The surface this binder covers is a helical stretch of a carrier domain-containing protein from an Acidiferrobacteraceae bacterium, together with the loop beside it. Methionine, leucine, isoleucine and valine side chains form a nonpolar patch there, bordered by glutamates. The binder, a 74-residue minibinder, lays two helices against it.

Target sequence: MDEKSVQIQLLNILKPKLELFNKDPGEVALDESLMELGILDSMSFLEFIVSLEEIFQTELDLSELEPSEFSTIQKLSKLIIQSRNGS

Starting design: SNKFEEMAERLMEMAREIIEEAENAESEEEIAEVEREARLLIRMMELFLIMVRFALRKRLGEEGEEEEEEEEEQ

Here is the predicted structure of the unmutated complex.
């Protein structure tokens, strides 16, 4: 699975939140903090992480990362690909 | 002042909802859904505690750095 396909799927997971705030998926910059977009608070961000882990059938190891290292679509897509490749 | 207290309250409510669903679950499908929801909540608790631990480490690191810089300034 390539990085662009993962990014599209991540945006699809976010779609209900985007619709709630009348935002289009094209309005989400891939390098913009999802927390700063105003569509996720801290709790719904965790829900998003858990949802993507379920969809991609992987568990991200975030214990050694700063939140800024997993807060964008671009960074999350890279982490997902790395996690599925075994580390 | 404490976003983590708000998150803990929401996680507790999710646990209460799972307990209610478990008490009412009868079919294999209902039981499987409760088990799925419990597994997801366990993962959310893990992520929540990782974030709490990071915030604590950052606060302790920043306090140490500020003390050294303030002592060197006039």

None of these binders has been made or tested, so all structures and binding effects are predictions. Mutations are always in the binder, and each candidate is built on and compared with the working design, the best one so far.

We begin with L40Q+L47E, on the second helix. Binder L40 rests on target V50 and E54, and binder L47 on target L46 and I49. By the model's reckoning, this candidate is a far weaker binder than the starting design. It has no reliable bound structure, plausibly because a charge at position 47 suits the nonpolar patch poorly.

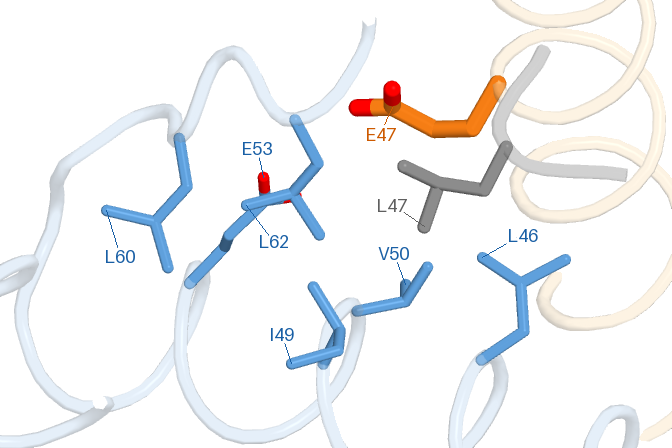
L47E near target L46, I49 and L62, with the old side chain gray, the new one orange and target residues blue. Only one of the repeated predictions is pictured each time, with dashes for its possible hydrogen bonds; the text follows the consensus of the predictions, so the two can differ.

K3G+R10M moves to the first helix, where binder K3 touches target S42 and binder R10 touches target M43. The predicted grip loosens greatly. The model cannot place this binder with confidence; glycine may destabilize the helix, and two positive charges are lost near an acidic target.

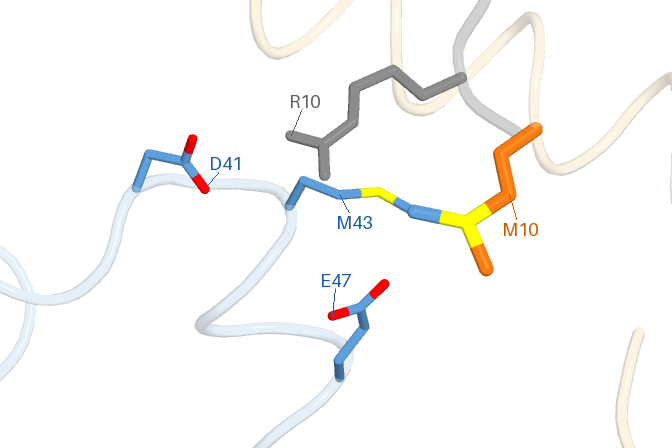
R10M beside target D41, M43 and E47.

In M44F+F54V, the binder's methionine starts among target M43, L46, E47 and V50, and its phenylalanine against target E66 and P67. We'd expect much weaker binding. No dependable pose emerges. A rigid ring may fit badly where methionine could bend, while valine may fall short of the proline.

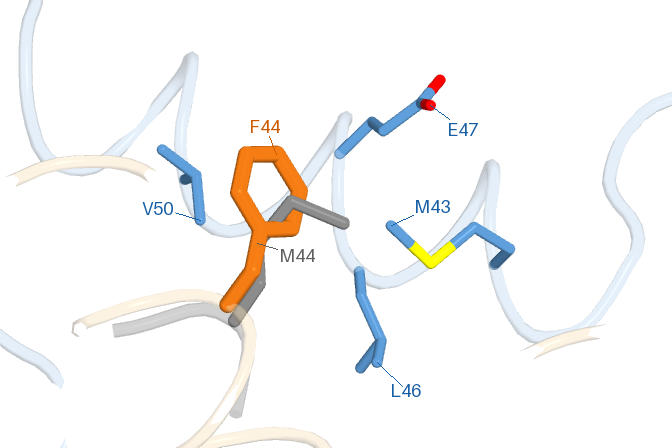
M44F among target M43, L46, E47 and V50.

L11W+R53L replaces a leucine lying on target M43 and an arginine that only grazes target S63. The model rates this candidate far below the working design. Its placement is uncertain, and tryptophan may simply be too bulky for position 11.

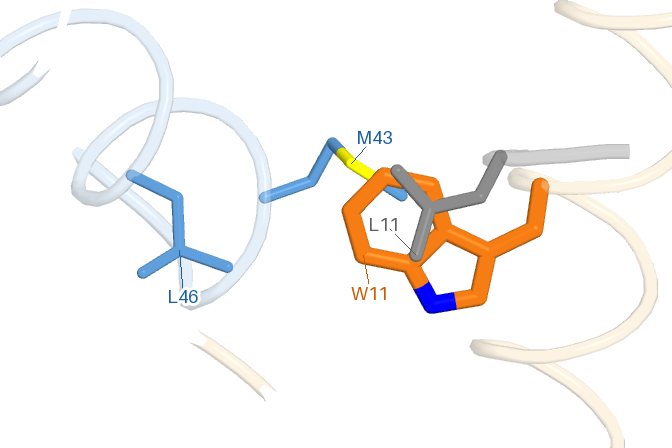
L11W next to target M43 and L46.

M44A+L47W changes two residues that both sit on target L46, in the middle of the patch. The computed hold slackens sharply, and again no trustworthy complex forms. Shrinking one side chain and enlarging its neighbor could leave a gap beside a clash.

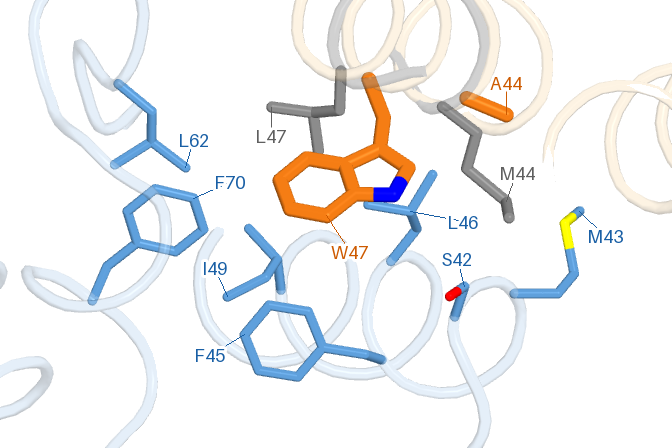
L47W and M44A, laid onto the earlier design's pose, with target M43, L46, I49 and L62.

R10Q+L40R alters the binder's contact with target M43 and the leucine lying across target V50 and E54. We'd expect stronger binding, and this becomes the working design. Binder Q10 still touches target M43, while binder R40 keeps the leucine's contacts and adds a salt bridge to target E54. Arginine's long stem and charged tip seem suited to this border between nonpolar and acidic surface, though either mutation could contribute.

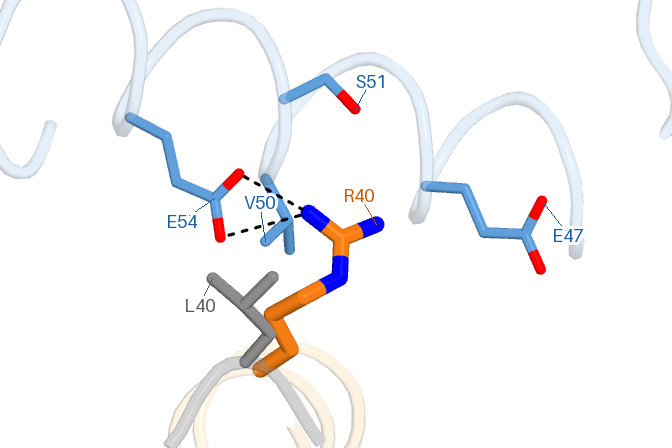
L40R with target E47, V50, S51 and E54.

R36Y+F48Y replaces another salt-bridge partner of target E54 and a phenylalanine that just brushes target L46. By the model's reckoning, it binds about as well as the working design, which stays. Binder Y36 packs against target E54 and hydrogen-bonds to it, perhaps making up for the lost bridge. Binder Y48 remains peripheral.

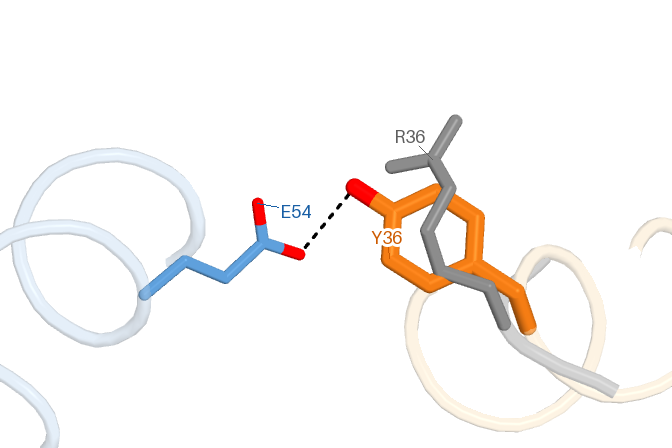
R36Y beside target E54.

L11V+L47V shortens two leucines, the first on target M43 and the second now on target I49 and L62. The predicted grip is much looser. Binder V11 hardly reaches target M43, and binder V47 touches target L46 and L62 but loses I49. Valine is probably too short at one or both sites.

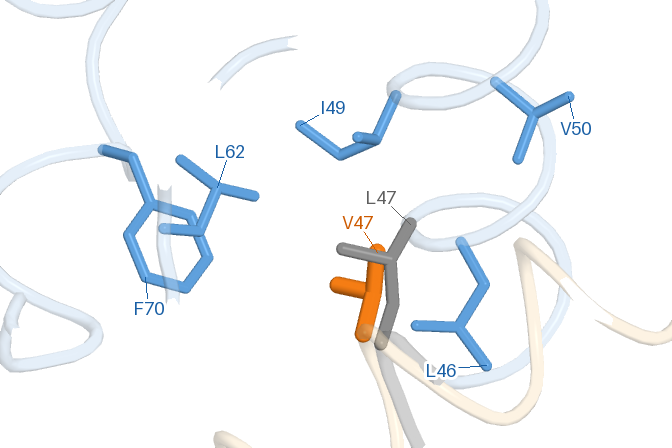
L47V among target L46, I49, L62 and F70.

M7L+F48M changes a methionine contacting target S42, M43 and L46, along with the phenylalanine at the fringe of target L46. Expected binding is on par with the working design's, so neither mutation is kept. Leucine reproduces the methionine's contacts and binder M48 stays marginal, consistent with two conservative swaps.

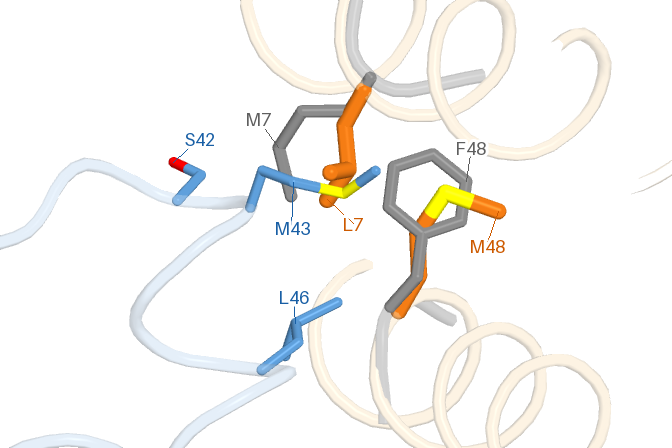
M7L and F48M near target S42, M43 and L46.

I50V+R53N trims an isoleucine resting on target L62 and S63, and the arginine skimming target S63. The model finds it roughly as good a binder, and the working design stands. Binder V50 retains only target S63, and binder N53 has no lasting contact, suggesting that the lost contacts matter little.

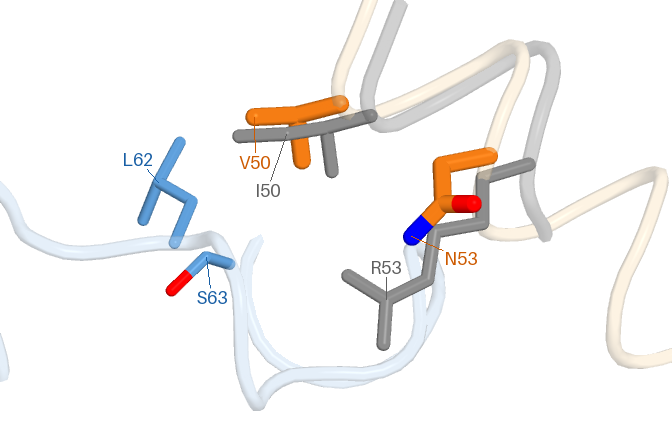
I50V and R53N beside target L62 and S63.

Q10I+R43H replaces the glutamine on target M43 and an arginine with several partners. Binder R43 lies against target V50, E53 and E59, forms a salt bridge with E53, and hydrogen-bonds to the backbone of target L60. The modelled grip weakens drastically, leaving no reliable pose. Histidine, shorter and mostly neutral, is unlikely to sustain that network.

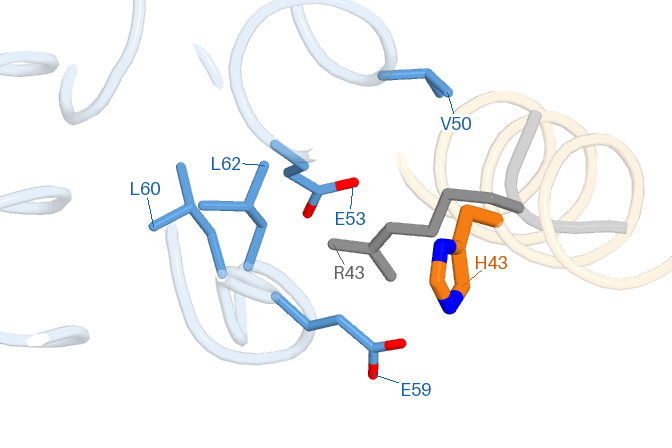
R43H with target V50, E53, E59 and L60.

L11E+L47R puts charges in place of the leucines on target M43 and on target I49 and L62. We'd expect far weaker binding. Binder E11 still touches target M43. Binder R47 keeps target I49, bridges to target E53 and takes over the L60 backbone bond from binder R43. The new polar contacts probably cannot repay the cost of bringing charges onto the nonpolar patch.

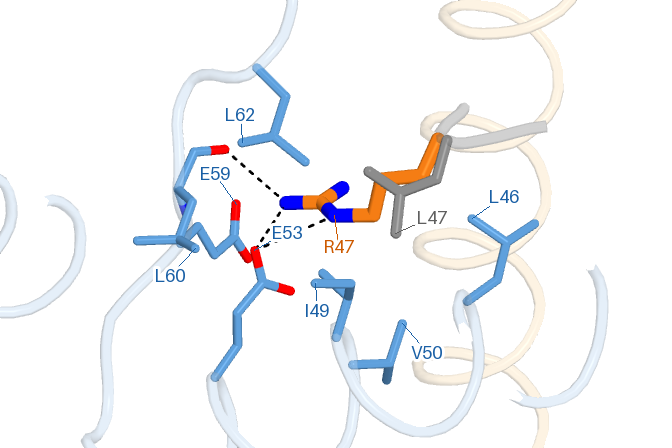
L47R with target I49, E53, L60 and L62.

R43M+M44N changes the arginine tied to target E53 and L60, and the adjacent methionine, which in this working design mainly touches target E47. By the model's reckoning, it is a much poorer binder, with no dependable placement. Methionine cannot make arginine's salt bridge, and asparagine offers little nonpolar surface, so both may hurt.

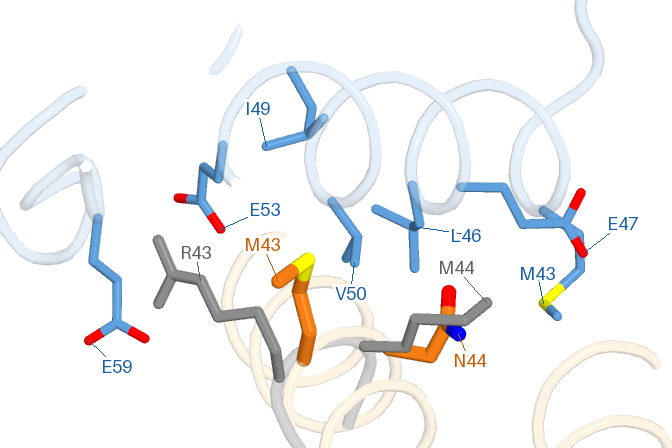
R43M and M44N, laid onto the earlier design's pose, with target L46, E47, V50, E53 and E59.

R40A+R53F swaps out two arginines, one on target V50 and E54 and the other at the edge of target S63. The predicted hold loosens greatly. Binder A40 scarcely reaches its former partners, and binder F53 finds no stable contact. Since position 53 tolerated asparagine, the lost packing and salt bridge at position 40 are the likelier cause.

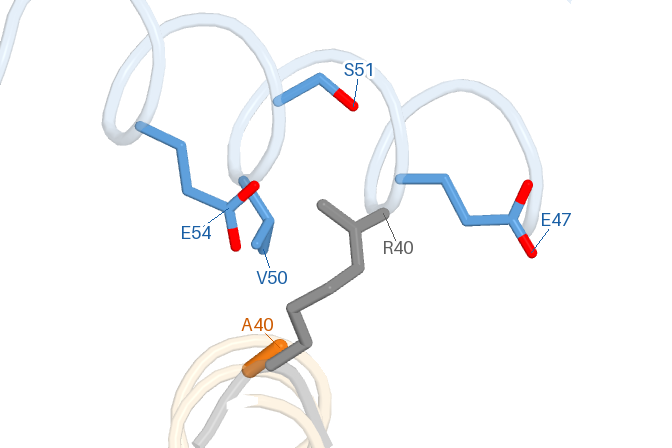
R40A near target V50, S51 and E54.

M7L+L47I revisits the methionine on target S42, M43 and L46 and the leucine on target I49 and L62. We'd expect tighter binding, and both mutations enter the working design. Binder L7 keeps the same partners, while binder I47 spans target L46, I49 and L62. Binder L11 and M44 also pick up target L46, although binder M51 leaves it. M7L made no apparent difference alongside F48M, which hints that isoleucine's shape is responsible, but L47I is never tried alone.

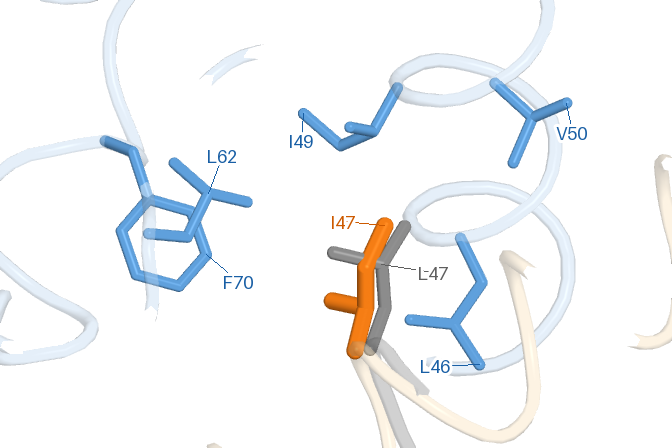
L47I among target L46, I49, V50 and L62.

M14F+R43H changes a methionine barely in reach of target M43, and the arginine that now bridges target E53 and E59 and bonds to the L60 backbone. The model judges it far weaker than the working design. Binder F14 settles on target M43, but binder H43 retains only target V50. The added packing apparently cannot offset the lost polar network.

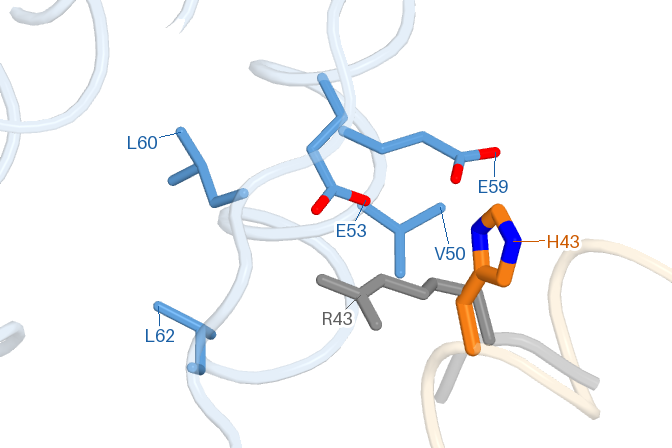
R43H facing target V50, E53, E59 and L60.

M51D+F54Y alters two residues on target P67, the phenylalanine also touching target E66. The computed grip loosens, though less severely than in the previous candidate. Binder Y54 preserves the ring's contacts, whereas binder D51 only skims target P67 and F70. An aspartate facing these nonpolar residues is the more plausible liability.

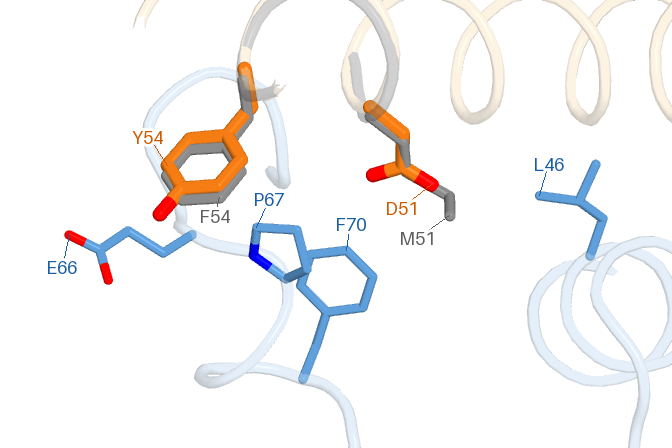
F54Y and M51D with target L46, E66, P67 and F70.

L7F+R53M replaces the leucine on target S42, M43 and L46, and the arginine grazing target S63. We'd expect binding to fall steeply. Binder F7 keeps the same partners, binder M53 makes no steady contact, and binder L11 loses target L46. The ring may push the first helix outward, but the contacts do not explain so large a drop.

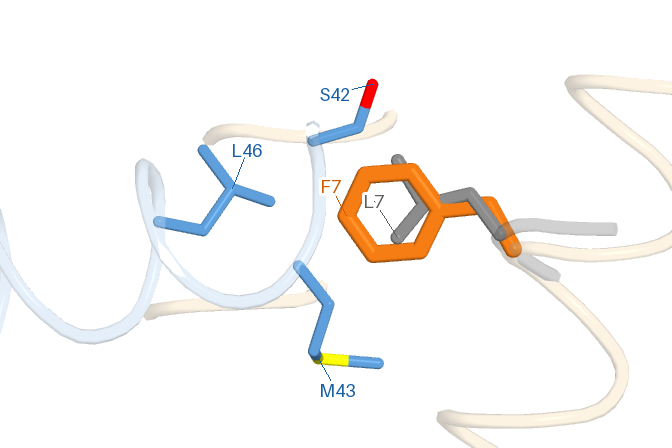
L7F against target S42, M43 and L46.

R40H+R43K changes both arginines over target V50. Binder R40 also bonds to target S51 and E54, and binder R43 to target E53, E59 and L60. By the model's reckoning, this is a far weaker binder. Binder H40 keeps only target V50. Binder K43 still bridges target E53 but loses E59 and L60, and binder R36 lets go of target E54. Arginine's broad tip, able to make several hydrogen bonds at once, seems hard to replace.

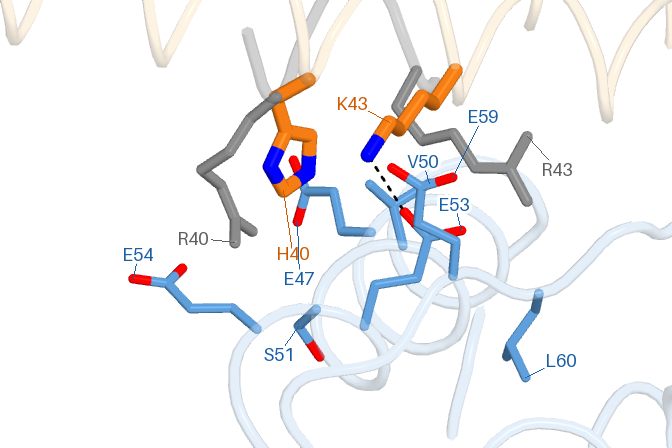
R43K and R40H with target V50, S51, E53, E54, E59 and L60.

The best design overall carries M7L+R10Q+L40R+L47I. It has a confidently modelled interface and is predicted to bind far better than the starting design.

Final design: SNKFEELAEQLMEMAREIIEEAENAESEEEIAEVEREARRLIRMMEIFLIMVRFALRKRLGEEGEEEEEEEEEQ

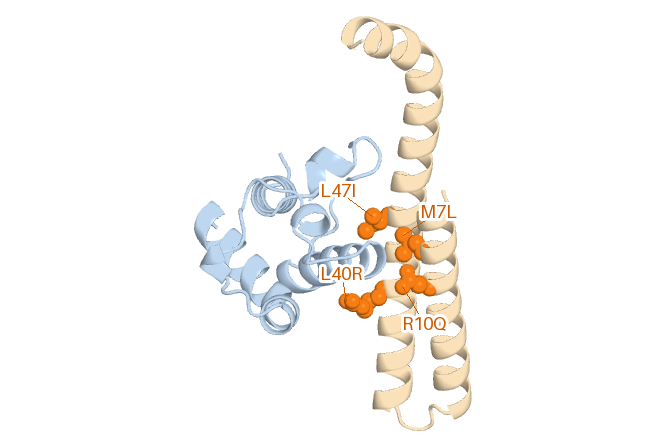
The whole final complex, with the target pale blue, the binder pale orange and side chains that differ from the start shown as orange spheres.

Because mutations were tried in pairs, the preference at any one position is an inference. On the patch formed by target M43, L46, I49, V50 and L62, the predictions favor medium-sized nonpolar side chains: leucine or methionine at binder position 7, leucine at 11, methionine at 44 and isoleucine at 47. Candidates that put rings, shorter side chains or charges at these positions all fare badly.

Along the acidic border, the predictions favor arginine at binder position 40, reaching target S51 and E54, and at 43, joining target E53, E59 and the L60 backbone. Histidine or alanine at 40 and histidine, methionine or lysine at 43 appear only in much weaker candidates. Near target P67, they favor keeping methionine at binder position 51 and an aromatic ring at 54, and avoiding aspartate at 51. Glutamine serves at binder position 10, and positions 36, 48, 50 and 53 allow some freedom, though every candidate with a nonpolar residue at 53 is predicted to bind much more weakly.